A methionine in a loop between helices marks the binding site on this target, a PIN domain-containing protein from Alphaproteobacteria. Leucines and a few polar residues surround it, and the binder is a nanobody. Every structure and outcome here is a model's prediction, untested by experiment.

Target sequence: MSDAVLDSSAVLALLLAEPGADKVRSALPGALLSTVNFAEIVSKLCERGMPADQARAAIETIGVEIVDFDLDQACITGDLRNRTRSAGLSLGDRACLALASSRKLPAITADTAWTTLPNFEIIAIRGSGT

Starting nanobody: QVQLQESGGGLVQPGGSLRLSCAASGDISNIFAMGWYRQSPGKQRELVATIFLSGIAAHVYSVKGRFTISRENAKNAWYLQMNSLKPEDTGVYYCHAAFFDGSSSWGQGTQVTVSS

Predicted structure:
Amino acid sequence: MSDAVLDSSAVLALLLAEPGADKVRSALPGALLSTVNFAEIVSKLCERGMPADQARAAIETIGVEIVDFDLDQACITGDLRNRTRSAGLSLGDRACLALASSRKLPAITADTAWTTLPNFEIIAIRGSGT
Amino acid sequence: QVQLQESGGGLVQPGGSLRLSCAASGDISNIFAMGWYRQSPGKQRELVATIFLSGIAAHVYSVKGRFTISRENAKNAWYLQMNSLKPEDTGVYYCHAAFFDGSSSWGQGTQVTVSS
């Protein structure tokens, strides 16, 4: 078991029992989650009718280490924009990669587009996407 | 449309137990999570426990180890087993369903009174 940073799509796959959920469950020991991705997950669950306190409780119970988004990460996130433009990554995606980069850890995602990024260790929880 | 009905509330002594039930009528295929909430007199409604379709369940700190949320798949029912009840657990308990389509439903509530 090795530590990894989870992106929002990976956590949502676990919570909603989507394809790839078992891979995420196996990676939970030692997993980290940026507060930027935390906010994105809460937003997605609230869009689906869940009160925010319920969404927060669900994320906290899966046992990941929640890591505050700090100024160093913000700078890395900004710097990543040009390096990731061709893959179409959002601000939240780049925040996940910033944490992974700063901790020298892989990033776990459901988005296979991340696997095309040079100089990042990416674990895709699904095969080729549809 | 889905309607939720709570049952199992009542008057109980401190240290006692109750099991709350939430029965759903209608098409529940779009439910991805259920929650139990409570509202004490003069206070805002607060989350007690939640369970996702995935089976992941969370309980708030004040009830952890005493309350257990569960689901009976065959009966379209959700439960809150409440043990070691305390006077501060007194309130109206509501079940809540969150749907994949972005809607939600609340039950009408069931009264739990823990009196010493």

Numbering runs sequentially along each chain rather than by an antibody scheme. Substitutions are always in the binder, and the residues they contact are the target's. Each design is made from and compared with the working design, the best so far.

Q: CDR2 residue I56 rests against target L14, L15 and I62. What does I56A do?

A: Computed binding goes down sharply, and the model cannot place the binder with confidence. Alanine is probably too short to cover this hydrophobic patch.

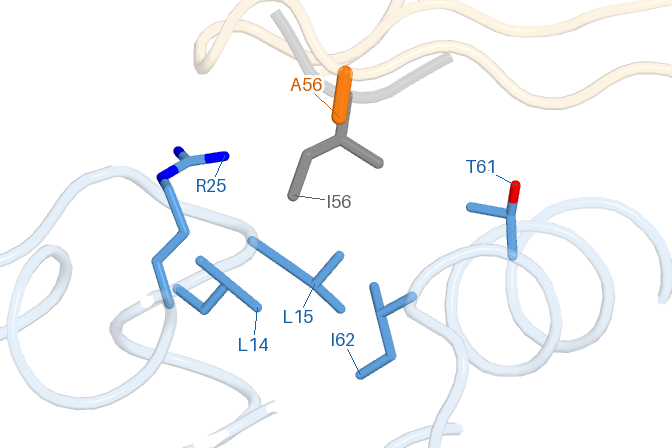
I56A, laid onto the earlier pose near target L14, L15 and I62, with the old side chain gray, the new one orange and target residues blue. Here and below, any dashes link polar atoms that lie close in one sampled model; a bond that most other predictions lack is treated as absent in the text.

Q: F32 in CDR1 lies against target L16, L45, R48 and M50, while S54 in CDR2 hydrogen-bonds to the L15 backbone and touches A17. How does F32D/S54N fare?

A: It is far less likely to bind, by the model, and no reliable pose emerges. Putting a charge among greasy side chains is a plausible cause, though S54N may contribute.

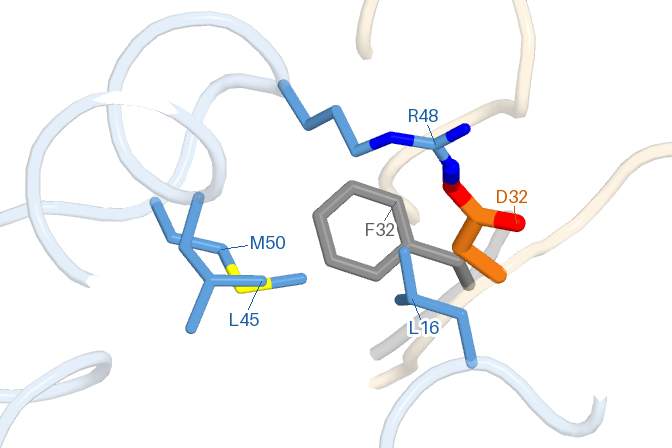
F32D with target L16, L45, R48 and M50.

Q: From those same contacts, what follows with F32Y/S54I?

A: The pair is predicted to impair binding greatly. Y32 hydrogen-bonds to the target's R48 backbone but leaves L45, and I54 touches L14 and A17 without serine's hydrogen bond. Binder F52, I56 and A57 also lose contacts, suggesting that CDR2 sits less snugly.

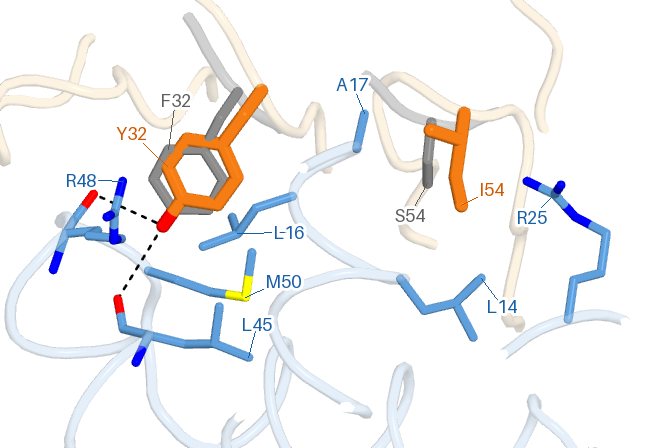
F32Y/S54I with target L14, A17, R48 and M50.

Q: F52 in CDR2 meets target L15, L45, M50 and A58, and F99 in CDR3 grazes R48. What about F52L/F99L?

A: Computed binding goes up, and this becomes the working design. L52 keeps target L15, M50 and A58, L99 brushes R48 and G49, and neither L52 nor binder F32 reaches L45. Leucine may fit more comfortably at 52, but the contacts show no clear gain, and neither substitution can take sole credit.

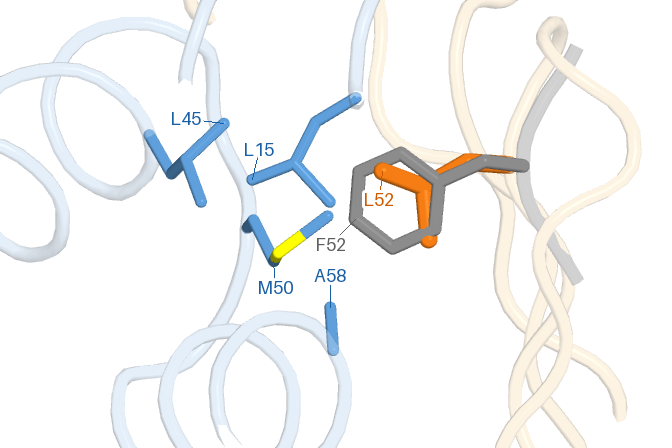
F52L with target L15, L45, M50 and A58.

Q: F32 now touches target L16, R48 and M50, and L52 touches L15, M50 and A58. What comes of F32W/L52F?

A: It is far inferior by the score. W32 adds L45 and a hydrogen bond to the R48 backbone, while F52 keeps leucine's partners. The contacts do not explain the drop, though two larger rings might crowd each other around M50.

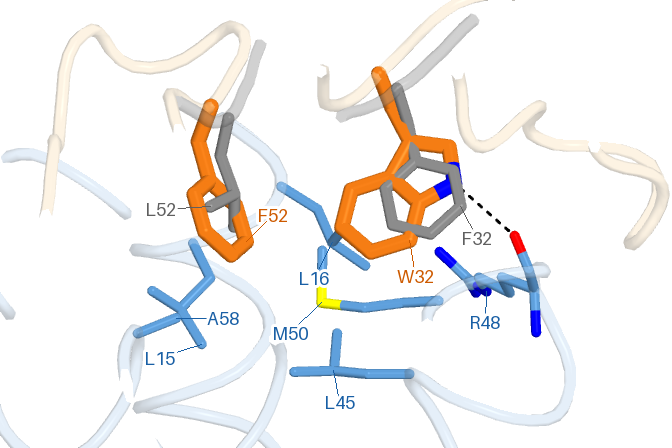
F32W/L52F with target L15, L16, L45 and M50.

Q: A33 in CDR1 only skims target M50 and Q54, next to L52 on L15 and M50. How does A33F/L52P do?

A: It is expected to reduce affinity severely, and the binder's placement becomes uncertain. A ring may not fit at 33, or proline may distort CDR2.

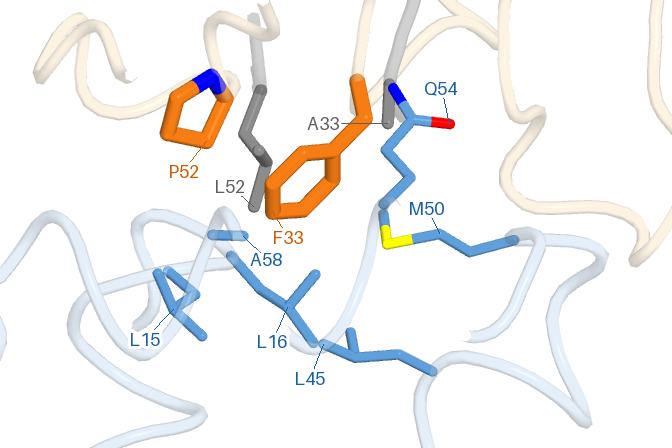
A33F/L52P with target L15, M50 and Q54.

Q: L53 grazes target L16, and S54 touches L15 and A17 while hydrogen-bonding to the L15 backbone. What is the effect of L53W/S54V?

A: Computed binding falls a long way. W53 finds no lasting partner, and V54 keeps only A17. Binder F32 regains L45, but L52 loses M50 and I56 loses L15. As with isoleucine at 54, the missing hydroxyl may be part of the cost.

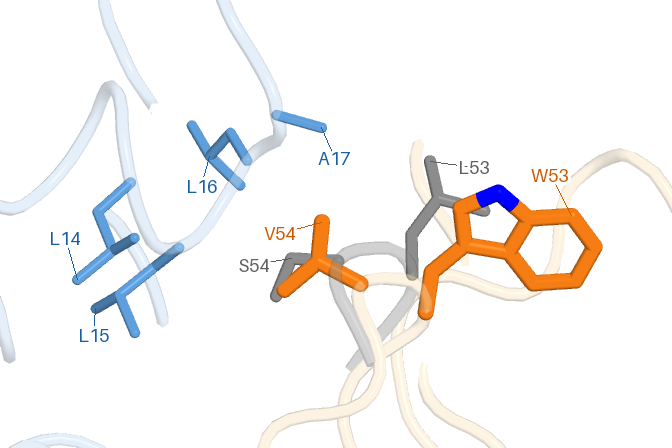
L53W/S54V with target L14, L15, L16 and A17.

Q: S29 in CDR1 has no stable contact with the target. Does S29F matter?

A: Predicted binding is about the same, so S29 stays. F29 also lacks a partner, and target G49 merely trades binder A98 for S104. The position appears to lie outside the interface.

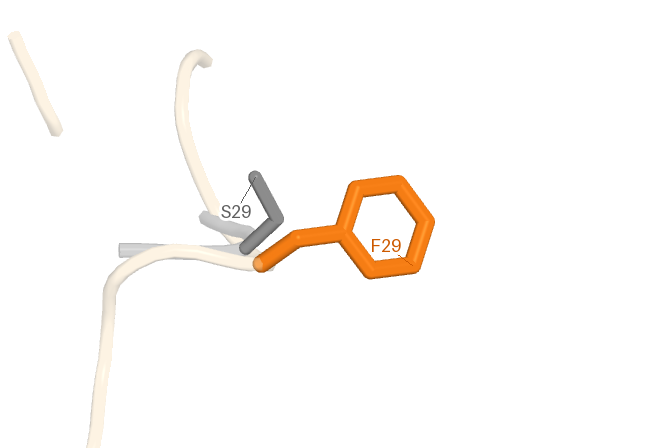
S29F, with no target residue near enough to draw.

Q: F32 covers target L16 and R48, L52 covers L15 and A58, and they share M50. What happens with F32P/L52I?

A: The design is much less likely to bind, by the model. P32 only brushes R48, and I52 loses M50. New contacts from binder A33, Y37 and H96 apparently cannot replace the lost hydrophobic cover.

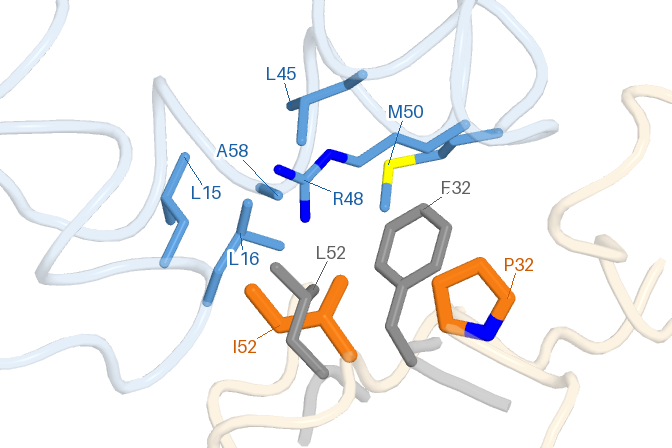
F32P/L52I with target L15, L16, R48 and M50.

Q: L53 makes only glancing contact with target L16. What does its isomer do in L53I?

A: It is predicted to improve binding and joins F52L/F99L in the working design. I53 now nestles against L16. Branching nearer the backbone probably puts a methyl group where that leucine can meet it.

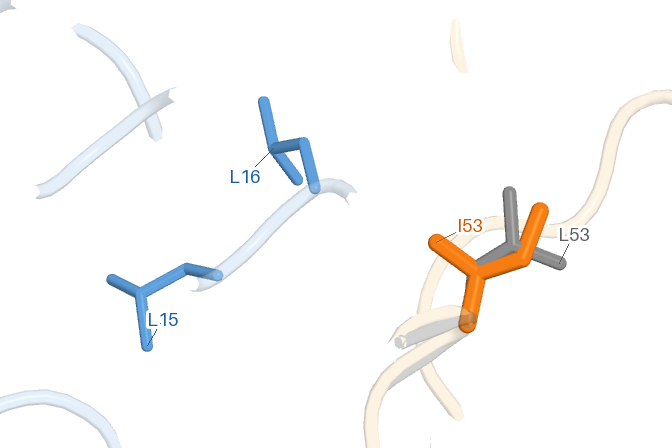
L53I with target L15 and L16.

Q: I31 in CDR1 has no steady partner, and G102 in CDR3 skims target E47, R48 and G49. How does I31F/G102A compare?

A: It is inferior by the score. F31 remains without a partner, while A102 leans on R48. Binder F100 gains L16, but A98 loses M50. CDR3 may settle less favorably without glycine, although I31F could share the blame.

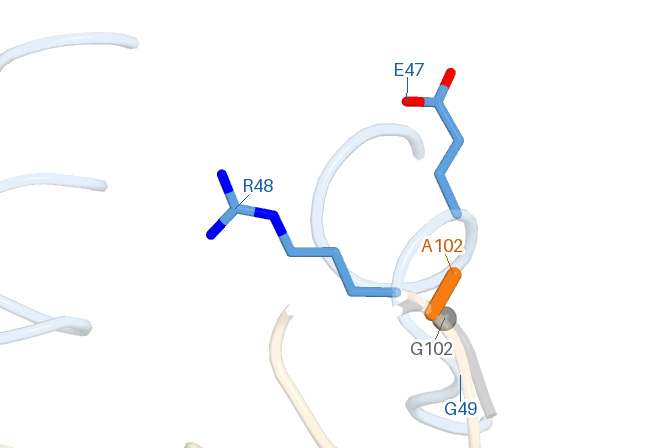
G102A with target E47, R48 and G49.

Q: H96 in CDR3 sits against target P51. What changes with H96L?

A: Computed binding holds roughly level, and H96 is retained. L96 touches P51 too, so this contact seems not to need histidine's polar ring.

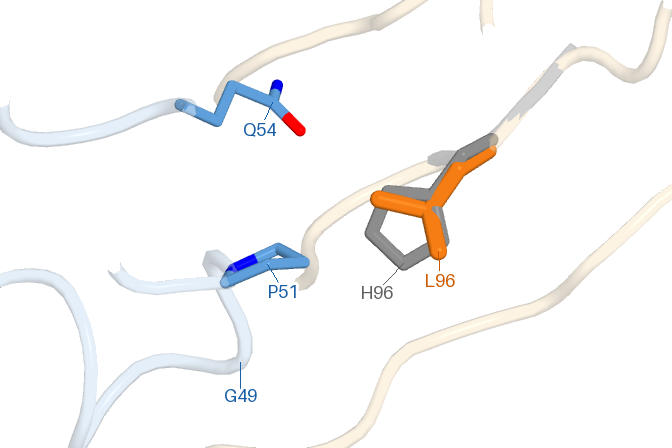
H96L with target G49, P51 and Q54.

Q: S104 in CDR3 lightly touches target G49. What does S104N bring?

A: Expected affinity is essentially unchanged, and the substitution is not kept. N104 meets G49 more fully, but that probably buries little surface.

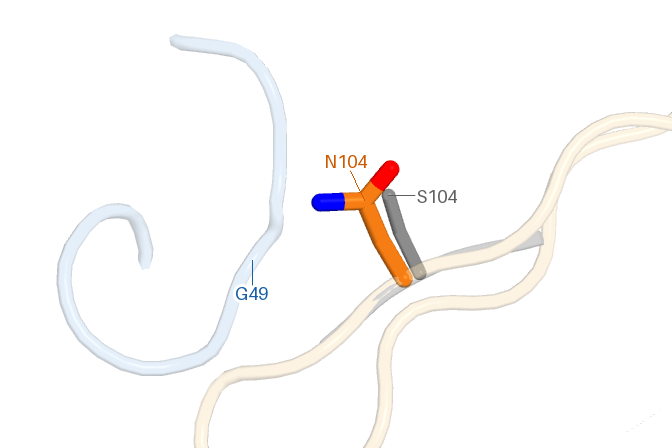
S104N with target G49.

Q: Binder A33 skims target M50 and Q54, and binder A58 rests on target A57 and T61. How does A33I/A58V turn out?

A: It is predicted to impair binding badly. I33 presses on M50, V58 meets target Q54, A57 and A58, and the pose shifts. Binder Y37 and T50 lose their hydrogen bonds to Q54, and L47 leaves D53. Added bulk at either site may lever the binder out of place.

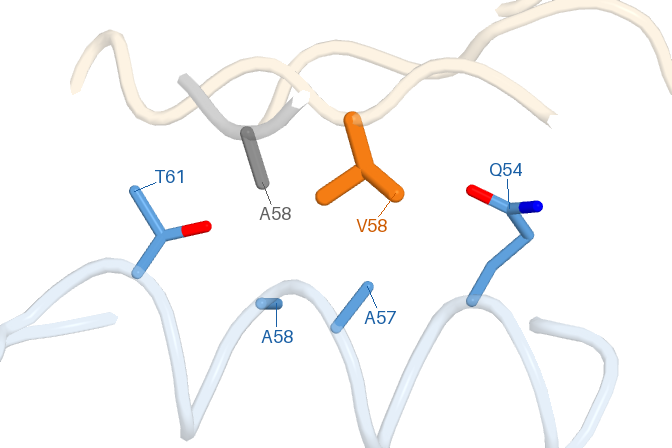
A58V with target Q54, A57, A58 and T61.

Q: Binder G35 grazes target Q54, and I56 covers L14, L15 and I62. What results from G35A/I56R?

A: Computed binding goes down steeply. A35 contacts Q54, and binder H96 hydrogen-bonds to it. R56 keeps L14 and hydrogen-bonds to the T61 backbone, but leaves L15 and I62 and approaches the positive R25. Binder L52, S54 and A57 lose contacts too. Repulsion and a poorly covered patch are plausible causes.

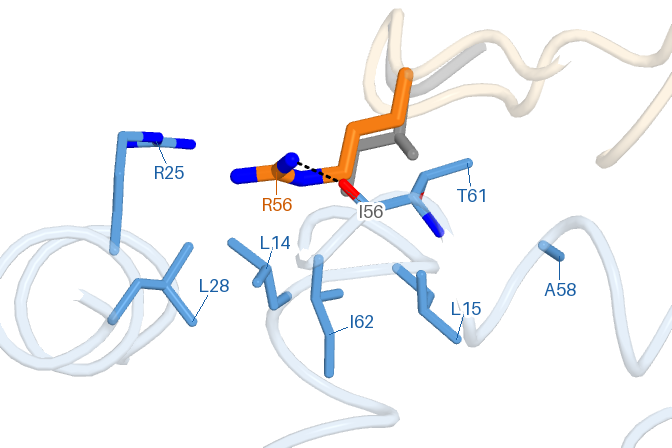
I56R with target L14, L15, R25, T61 and I62.

Q: I53 lies on target L16, and G102 skims E47, R48 and G49. What about I53S/G102D?

A: A large reduction in affinity is expected. S53 hardly reaches L16, binder S54 loosens against L15, and D102 touches R48 without a predicted salt bridge. Lost hydrophobic contact at 53 is a likely factor, though replacing glycine may also count.

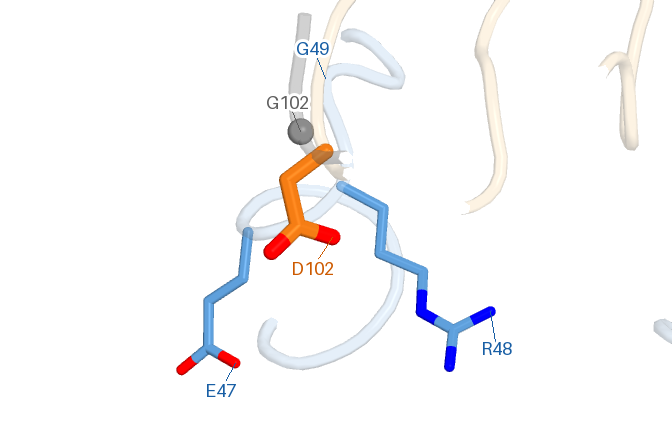
G102D with target E47, R48 and G49.

Q: I56 spans target L14, L15 and I62. How does another hydrophobic residue fare in I56M?

A: It is far inferior by the score. M56 touches L14, T61 and I62 but misses L15. Binder L52 loses M50, S54 loses A17, and A57 loses its backbone hydrogen bond to T61. Together with alanine and arginine, this suggests the patch needs isoleucine's shape as well as its greasiness.

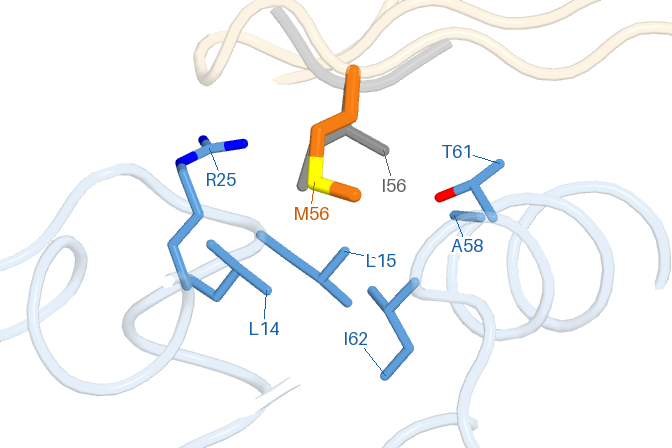
I56M with target L14, L15, T61 and I62.

The best design overall carries F52L/L53I/F99L. It has a confidently modelled interface and is far more likely to bind than the start, by the model.

Final nanobody: QVQLQESGGGLVQPGGSLRLSCAASGDISNIFAMGWYRQSPGKQRELVATILISGIAAHVYSVKGRFTISRENAKNAWYLQMNSLKPEDTGVYYCHAALFDGSSSWGQGTQVTVSS

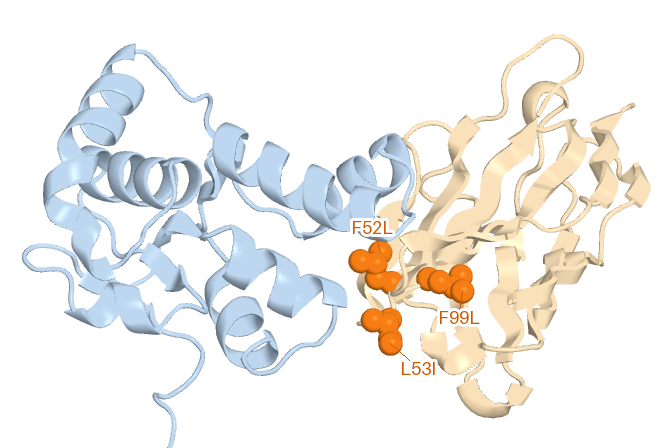
The final complex, with the target pale blue, the binder pale orange and side chains that differ from the start as orange spheres.

The predictions favor a closely fitted hydrophobic CDR2: I56 on target L14, L15 and I62, I53 on L16, and L52 between L15 and M50. F32 covers L16, R48 and M50 from CDR1. Polar anchors accompany them, with binder S54 hydrogen-bonding to the L15 backbone, the binder's A57 backbone to T61, and Y37 and T50 to Q54. Binder positions 29, 96 and 104 tolerate the changes tried.

The predictions argue most directly against shrinking or straightening I56. With less certainty, since these substitutions came in pairs, they disfavor replacing F32, S54 or G102, enlarging binder A33 or A58, and bringing positive charge near target R25. Overall they favor side chains that fit the hydrophobic surface while leaving the neighboring hydrogen bonds intact.